# Reading a nanobody's interface with a GAF domain protein

The surface this nanobody covers is a short helix and its neighbouring loops on a bacterial GAF domain-containing protein. It offers a mixture of charged side chains, small polar groups and exposed hydrocarbon.

Target sequence: MPKNSSSDMTDPLDSQIATLCGRVEALVPGCRAGVCIASADHTKLERSVFPNLPPTFQQAIKELPMGPPYIGCCTAAMQGNQIITVHDLEKESRFSDLFIATCLSHGIRSLRSRPVYGRAEAAIGTFVMGYGEPSDDQRFDLPYIDFAADAVGAMLQRELDRTRGPLSSH

Starting nanobody: QVQLVESGGGLVQAEGSLRLSCLVSGDVSSEYPMGWYRQAPGKQREFVARILFFDKLNYADSVRGRFTISKDNSKKTLYLQMGSLQPEDTAVYYCRLSTPRDYWGQGTQVTVSS

A model of the two together, with the target as the first chain:
């Protein structure tokens, strides 16, 4: 049985993201929040932190490809530079069945994926909120959630600066 | 090279039963979700039933209570037991394997006569 390696609470970045997601979840009953991070070459999802979803969820989305033939909500949001909202995953047809089945298997029935940015134009990840039932835009249109997404972008950019230095950021 | 081959379709009278099979060949993990979809002439392909991760079952409302999805991993086969069939169930039925690269079978025709 493969080990759970989707998130590491001893990793400072993962811990910061998990703390932020936990605060969002405390403010928004029924919400599960998390972050997906693209690989540096934008070919796959490299890393995810969903502090209140089981490790099997994070294992299932680890290293999924960023583009066709696979189409996931997070990967589409990053590549299209657009917020993507799914009001009911059971009725959704835009995305690969693997994405839909992964969410449904883990109790997620609706979600919003918002691309997050550092200094570059290309999204470096997504901030994700999900619920266990179908939801309308009102469940997702929360001003403090926009602020949380911006904070994630800043966290990700700081980590890039730390590991690569300011000159390598572009 | 993953292949899905459906079988078990045919002509059946209303209120009858039919069992569809989908044989998976090729080197692929049995843990990926699998399901059945159908397409009637002139209509969009629609979801029928699927087995999600952890063997959770998911059915379209139109078939809940009448159809049963199951799998036998040792035989690499997905099944759809269809009962209480109605003319509205007439369609080509497709098997689907939900990996990052989606795989579909060729389909098997089910025709329900009144």
């Amino acid at each position: 049985m493969p080990k759970n390696s989707s998130s590491d609470m001893t990793d400072p970045l993962d811990s910061q993201i998990a703390t932020l997601c936990g605060r969002v979840e405390a403010l928004v009953p029924g919400c599960r929040a998390g972050v997906c991070i693209a690989s540096a070459d934008h070919t796959k999802l490299e890393r995810s932190v969903f502090p209140n979803l089981p490790p099997t969820f994070q294992q299932a989305i680890k290293e999924l490809p960023m583009g066709p033939p696979y189409i996931g909500c997070c990967t589409a949001a990053m590549q299209g530079n657009q917020i993507i909202t799914v009001h009911d995953l059971e009725k959704e047809s835009r995305f690969s069945d693997l994405f839909i089945a992964t969410c449904l298997s883990h109790g997620i029935r609706s979600l919003r994926s918002r691309p997050v940015y550092g200094r570059a134009e290309a999204a470096i990840g997504t901030f994700v909120m999900g619920y266990g039932e179908p939801s309308d835009d009102q469940r997702f249109d929360l001003p403090y959630i926009d602020f949380a997404a911006d904070a994630v972008g800043a966290m990700l950019q700081r980590e890039l600066d730390r590991t690569r230095g300011p000159l390598s950021s572009h | 090279q993953v292949q899905l081959v459906e079988s078990g379709g045919g002509l059946v009278q209303a209120e009858g039963s039919l069992r569809l099979s989908c044989l998976v060949s090729g080197d692929v993990s049995s843990e990926y979700p699998m399901g059945w979809y159908r397409q009637a002439p002139g209509k969009q392909r629609e979801f029928v039933a699927r087995i999600l991760f952890f063997d959770k079952l998911n059915y379209a409302d139109s078939v809940r209570g009448r159809f049963t999805i199951s799998k036998d991993n040792s035989k690499k086969t997905l099944y759809l037991q269809m009962g209480s069939l109605q003319p509205e169930d007439t369609a080509v039925y497709y098997c689907r394997l939900s990996t990052p690269r989606d795989y579909w079978g060729q389909g098997t025709q089910v025709t329900v006569s009144s």

Every structure and outcome here is a computer prediction, with binding judged by a model's score for the interface rather than measured. Residues are numbered sequentially along each chain, without an antibody numbering scheme.

At the start, binder residues Y37, R50, R96 and S98 gather around target D97, while the CDR1 and CDR2 loops lie along the helix from target L98 to S105. Each mutant is made from the working design, the best so far, and compared with it.

## CDR1 and CDR3 at the head of the helix

Binder Y32 rests against target L98, which binder T99 only grazes. What happens when Y32L and T99F remove an aromatic ring from one loop and add one to another? The mutant is a far poorer predicted binder, and the model cannot place it reliably on the target. Lost packing at 32 or crowding at 99 could be responsible, but the pair cannot be separated.

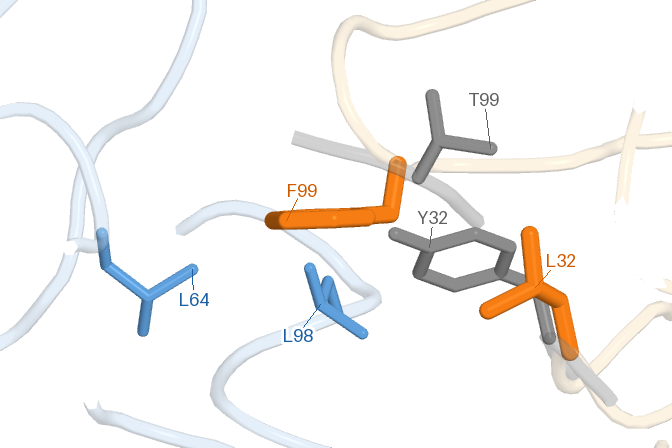
Y32L and T99F laid onto the working design's pose near target L64 and L98, with old side chains gray, new ones orange and target residues blue. The close-ups each come from a single predicted structure, whose polar contacts are dashed; a bond that most other predictions lack is treated as absent in the text.

Binder D102 makes only glancing contact with target D97, another acid. Does reversing its charge with D102R help? By the score, the mutant is far inferior. No dependable pose emerges, and so slight an original contact does not explain the loss.

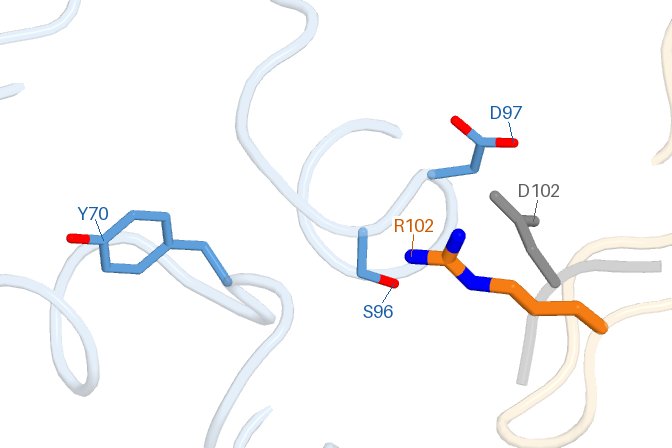
D102R beside target Y70, S96 and D97.

What about D102N, which keeps the shape of the side chain brushing target D97 but makes it neutral? This too is a far poorer predicted binder, with no trustworthy placement. Both replacements remove a negative charge, which suggests that the charge matters here, perhaps to the shape of CDR3.

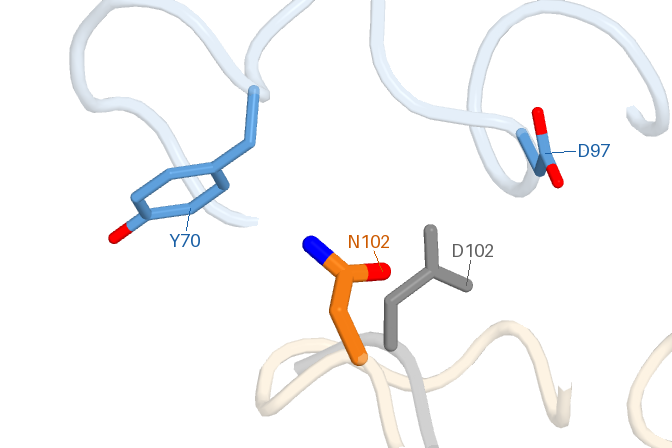
D102N beside target Y70 and D97.

## Around target D97 and L98

Binder R96 forms a salt bridge with target D97, and binder P100 lies against target P65 and L98. How does the design fare with R96K and P100M together? It is far inferior by the score, and its position on the target is uncertain. Lysine keeps the charge but loses arginine's flat, branched tip, while methionine frees a backbone that proline restrains. This mutant alone cannot say which matters.

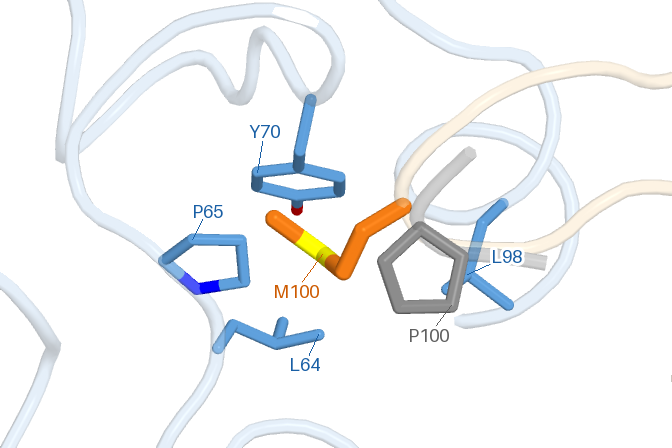
P100M from the double mutant, laid onto the working design's pose near target L64, P65, Y70 and L98.

Binder S98 hydrogen-bonds to target D97 and touches L98 as well. Is another positive charge welcome there, through S98R? The result is a poorer predicted binder, without a reliable pose. Arginine may be too large for a place where serine sits close against the helix.

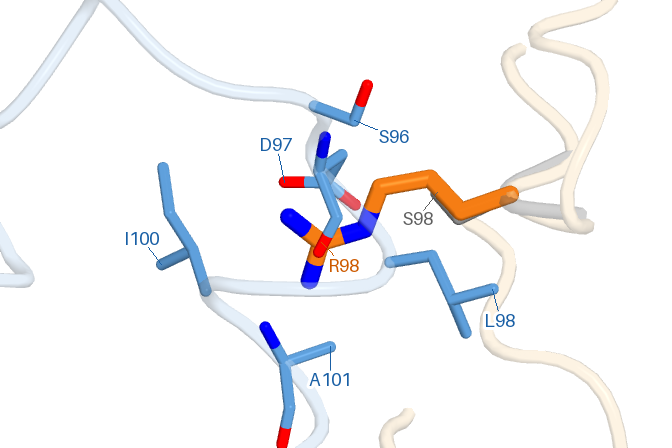
S98R laid onto the working design's pose near target S96, D97, L98, I100 and A101.

Binder R50 supplies the other salt bridge to target D97. Can a small polar residue serve instead, as in R50S? The score rates this mutant far inferior, and no convincing complex is predicted. Serine is uncharged and probably too short to reach the acid.

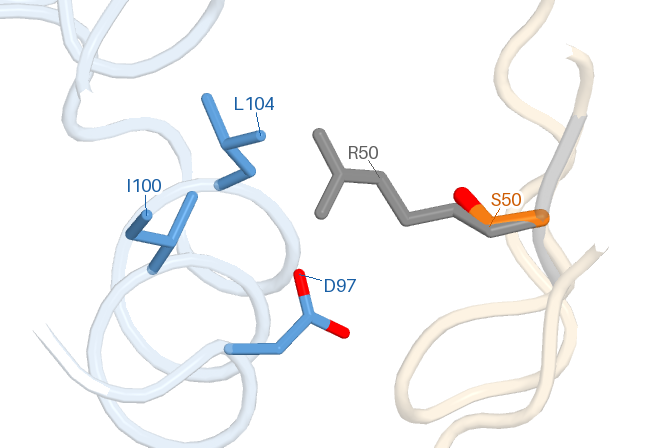
R50S laid onto the working design's pose near target D97, I100 and L104.

And if R50 stays while R96T replaces the arginine bridging to target D97 from CDR3? We get a far poorer predicted binder, again with no settled placement. The likely lesson is that neither arginine can cover for the other.

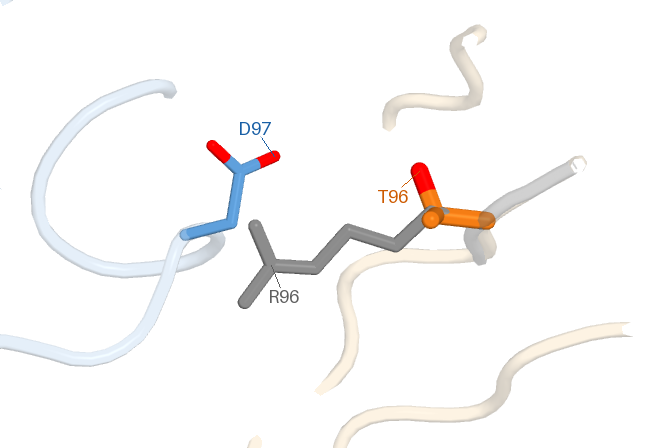
R96T laid onto the working design's pose beside target D97.

Binder S98 touches target D97 and L98, whereas binder R101 has no lasting contact with the target. What do S98P and R101I do together? They leave the mutant far inferior by the score, its pose unresolved. Proline removes both the hydroxyl and the backbone NH at 98, and isoleucine removes a charge at 101, so either could unsettle the loop. The starting nanobody remains the working design.

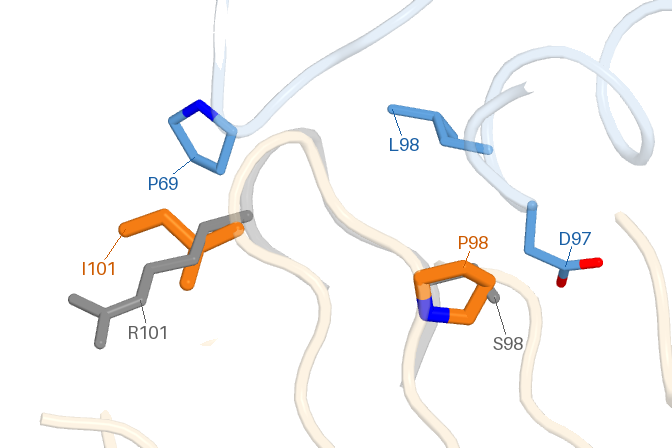
S98P and R101I laid onto the working design's pose near target P69, D97 and L98.

What does P100M do by itself, replacing the binder proline that meets target P65 and L98? It gives a far better predicted binder, which becomes the working design.

M100 now touches target E63, and the nanobody shifts. Binder P33 moves from target A101 to D97 and L98, and binder R50 gains a hydrogen bond to the backbone of target L89. Meanwhile binder L52 leaves target L104, and binder F53 loses its backbone hydrogen bond with target S105. The gain may owe more to this reseating than to methionine's own contact. Since the earlier double mutant differs from this one only by R96K, the lysine now appears to account for that loss.

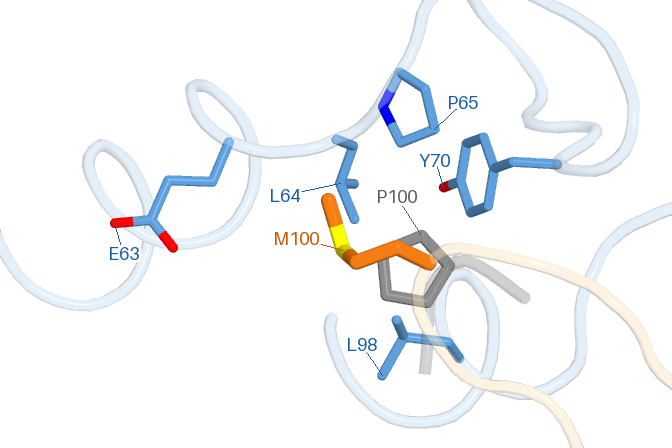
P100M among target E63, L64, P65, Y70 and L98.

## The loop leading into the helix

Binder R50 now bridges to target D97, touches I100 and hydrogen-bonds to the target backbone at L89, E90 and E92. Is keeping its positive charge enough, with R50K? The mutant is inferior by the score. It adopts a different pose in which K50 has no consistent target contact. Arginine can donate hydrogen bonds in several directions at once, and lysine's single amino group probably cannot tie loop and helix together in that way.

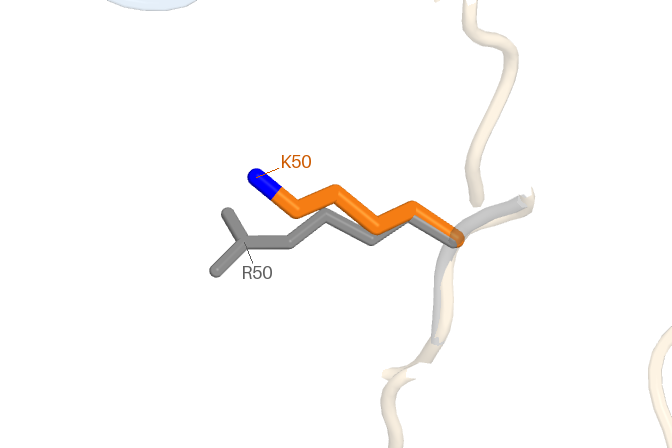
R50K with the previous binder laid onto the new pose, where no target residue is near enough to be drawn.

Binder R96 likewise holds both target D97 and the backbone of target F95. Can an amide, also a hydrogen-bond donor, take over in R96N? This is a far poorer predicted binder that cannot be placed with confidence. Asparagine presumably lacks the reach and charge for the two jobs.

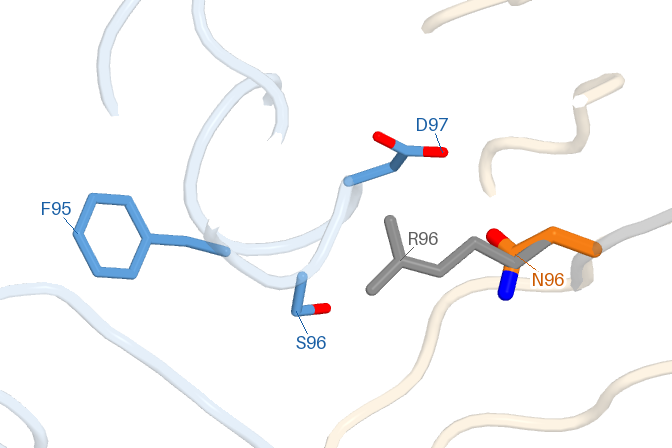
R96N laid onto the working design's pose near target F95, S96 and D97.

Binder N58 touches target E90 and hydrogen-bonds to its backbone, while binder D102 now just brushes target P69 and S96. What follows from enlarging both, with N58Y and D102E? The mutant is superior by the score, and both changes join M100 in the working design.

Y58 lies against target E90 and L104, and E102 hydrogen-bonds to target S96. Binder F47, in the framework, gains contact with target K91 and a backbone hydrogen bond with S93, although R50 loses its bond to target L89 and R96 sits less snugly against D97. Plausibly the ring spans loop and helix, while glutamate carries the same negative charge farther out. Neither change can be credited alone.

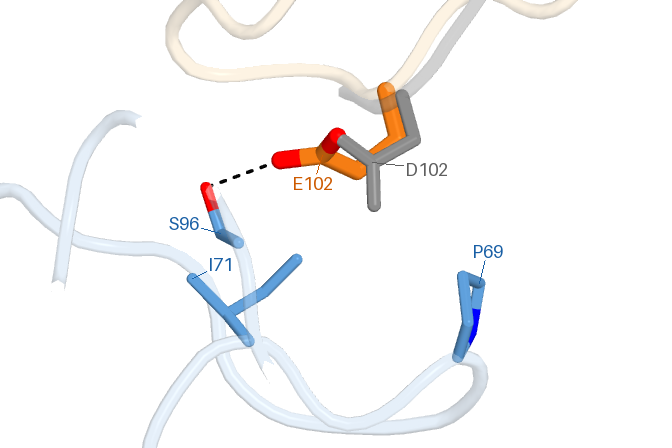
D102E from the double mutant, near target P69, I71 and S96.

## The helix face and its rim

Binder R50 still holds target D97 and the backbone of E90 and E92, and binder F53 covers target L98 and A101. How do the smaller side chains of R50N and F53L fare? They make a far poorer predicted binder with no reliable pose. The other changes at 50 cast suspicion on R50N, but the effect of F53L is unknown.

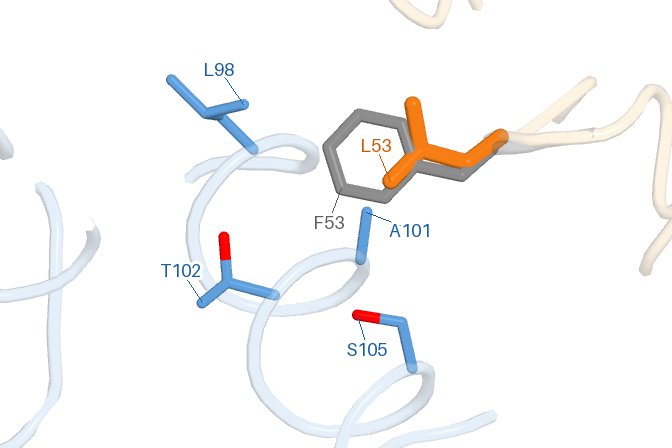
F53L from the double mutant, laid onto the working design's pose near target L98, A101, T102 and S105.

Binder L52 touches target A101. What does a larger hydrophobic side chain bring, through L52F? The score is about level, and the working design keeps leucine. F52 reaches target D97, I100, A101 and L104, and binder P33, F47 and R96 add contacts, but F47 loses its backbone hydrogen bond with target S93. These effects may cancel; touching more of the target does not guarantee better predicted binding.

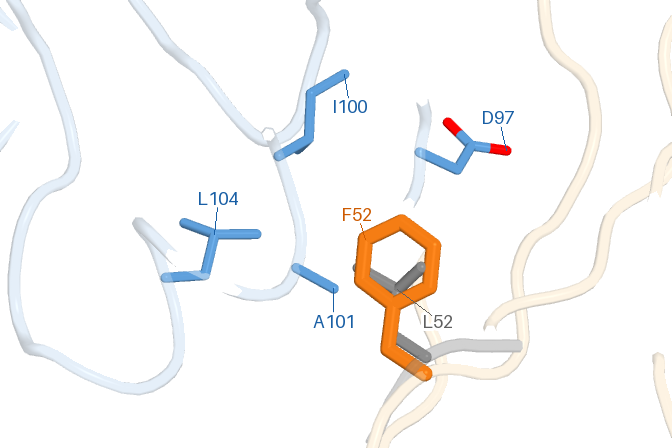
L52F against target D97, I100, A101 and L104.

Binder R96 bridges to target D97, leans on S96 and bonds to the backbone of F95. Does the longer amide of R96Q suit this place? By the score it is far inferior, and the complex is again uncertain. Lysine, threonine, asparagine and glutamine all fall short, suggesting that the site needs arginine's charge, length and bonding geometry together.

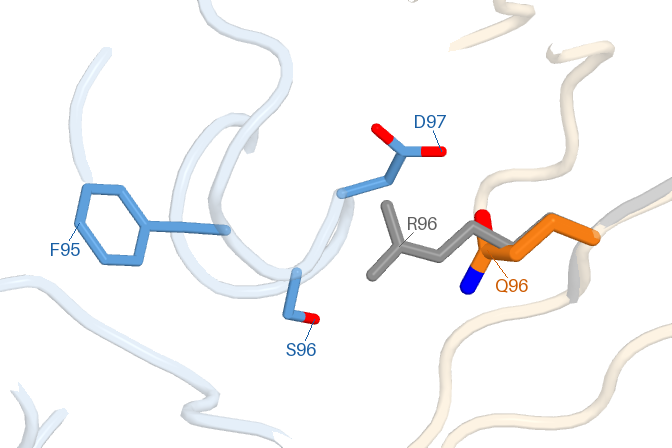
R96Q laid onto the working design's pose near target F95, S96 and D97.

Binder M100 now rests on target L64. What happens if M100P restores the original proline? The mutant is a better predicted binder and becomes the working design. P100 contacts target L98. The preference at 100 has reversed with Y58 and E102 present, so it depends on context. Perhaps those residues now secure the pose and let a stiffer loop pay off, though the contacts alone do not settle this.

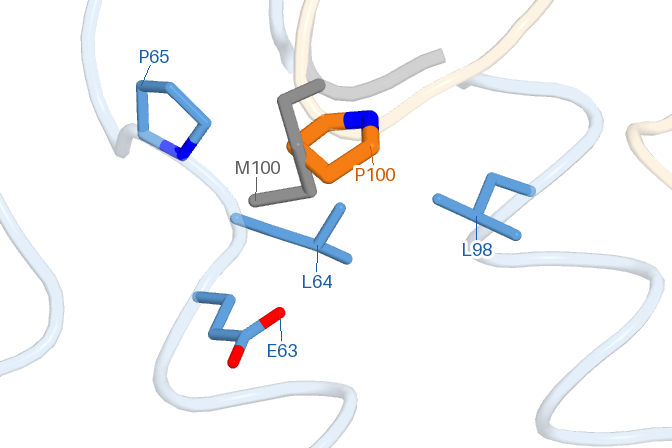
M100P near target E63, L64, P65 and L98.

## The whole interface

This last working design is the best overall and a far better predicted binder than the start, with a confidently modelled interface. It differs from the start only by N58Y and D102E.

Final nanobody: QVQLVESGGGLVQAEGSLRLSCLVSGDVSSEYPMGWYRQAPGKQREFVARILFFDKLYYADSVRGRFTISKDNSKKTLYLQMGSLQPEDTAVYYCRLSTPREYWGQGTQVTVSS

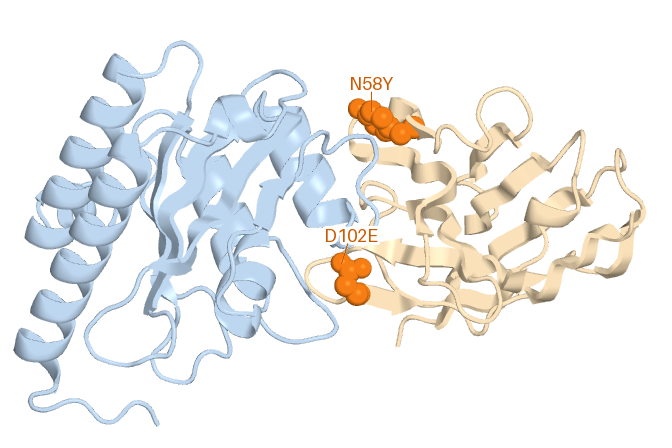
The final complex, with the target pale blue, the binder pale orange and the side chains changed by N58Y and D102E as orange spheres.

The predictions favor a binder built around target D97. Arginines at binder 50 and 96 pair with that acid and bond to the backbone of the preceding loop, supported by Y37 and a small polar residue at 98. Binder Y32, P33, L52 and F53 provide nonpolar cover around target L98 and A101, while framework F47 and D61 meet the loop, the latter in a salt bridge with target K91. At the edges, the predictions favor tyrosine at binder 58 together with glutamate at 102, and in that setting proline at 100.

They disfavor replacing either arginine, even with lysine, removing the negative charge at 102, or putting arginine at 98. Extra bulk at 52 brings no clear predicted gain, and the choice at 100 is worth revisiting whenever the rest of the interface changes.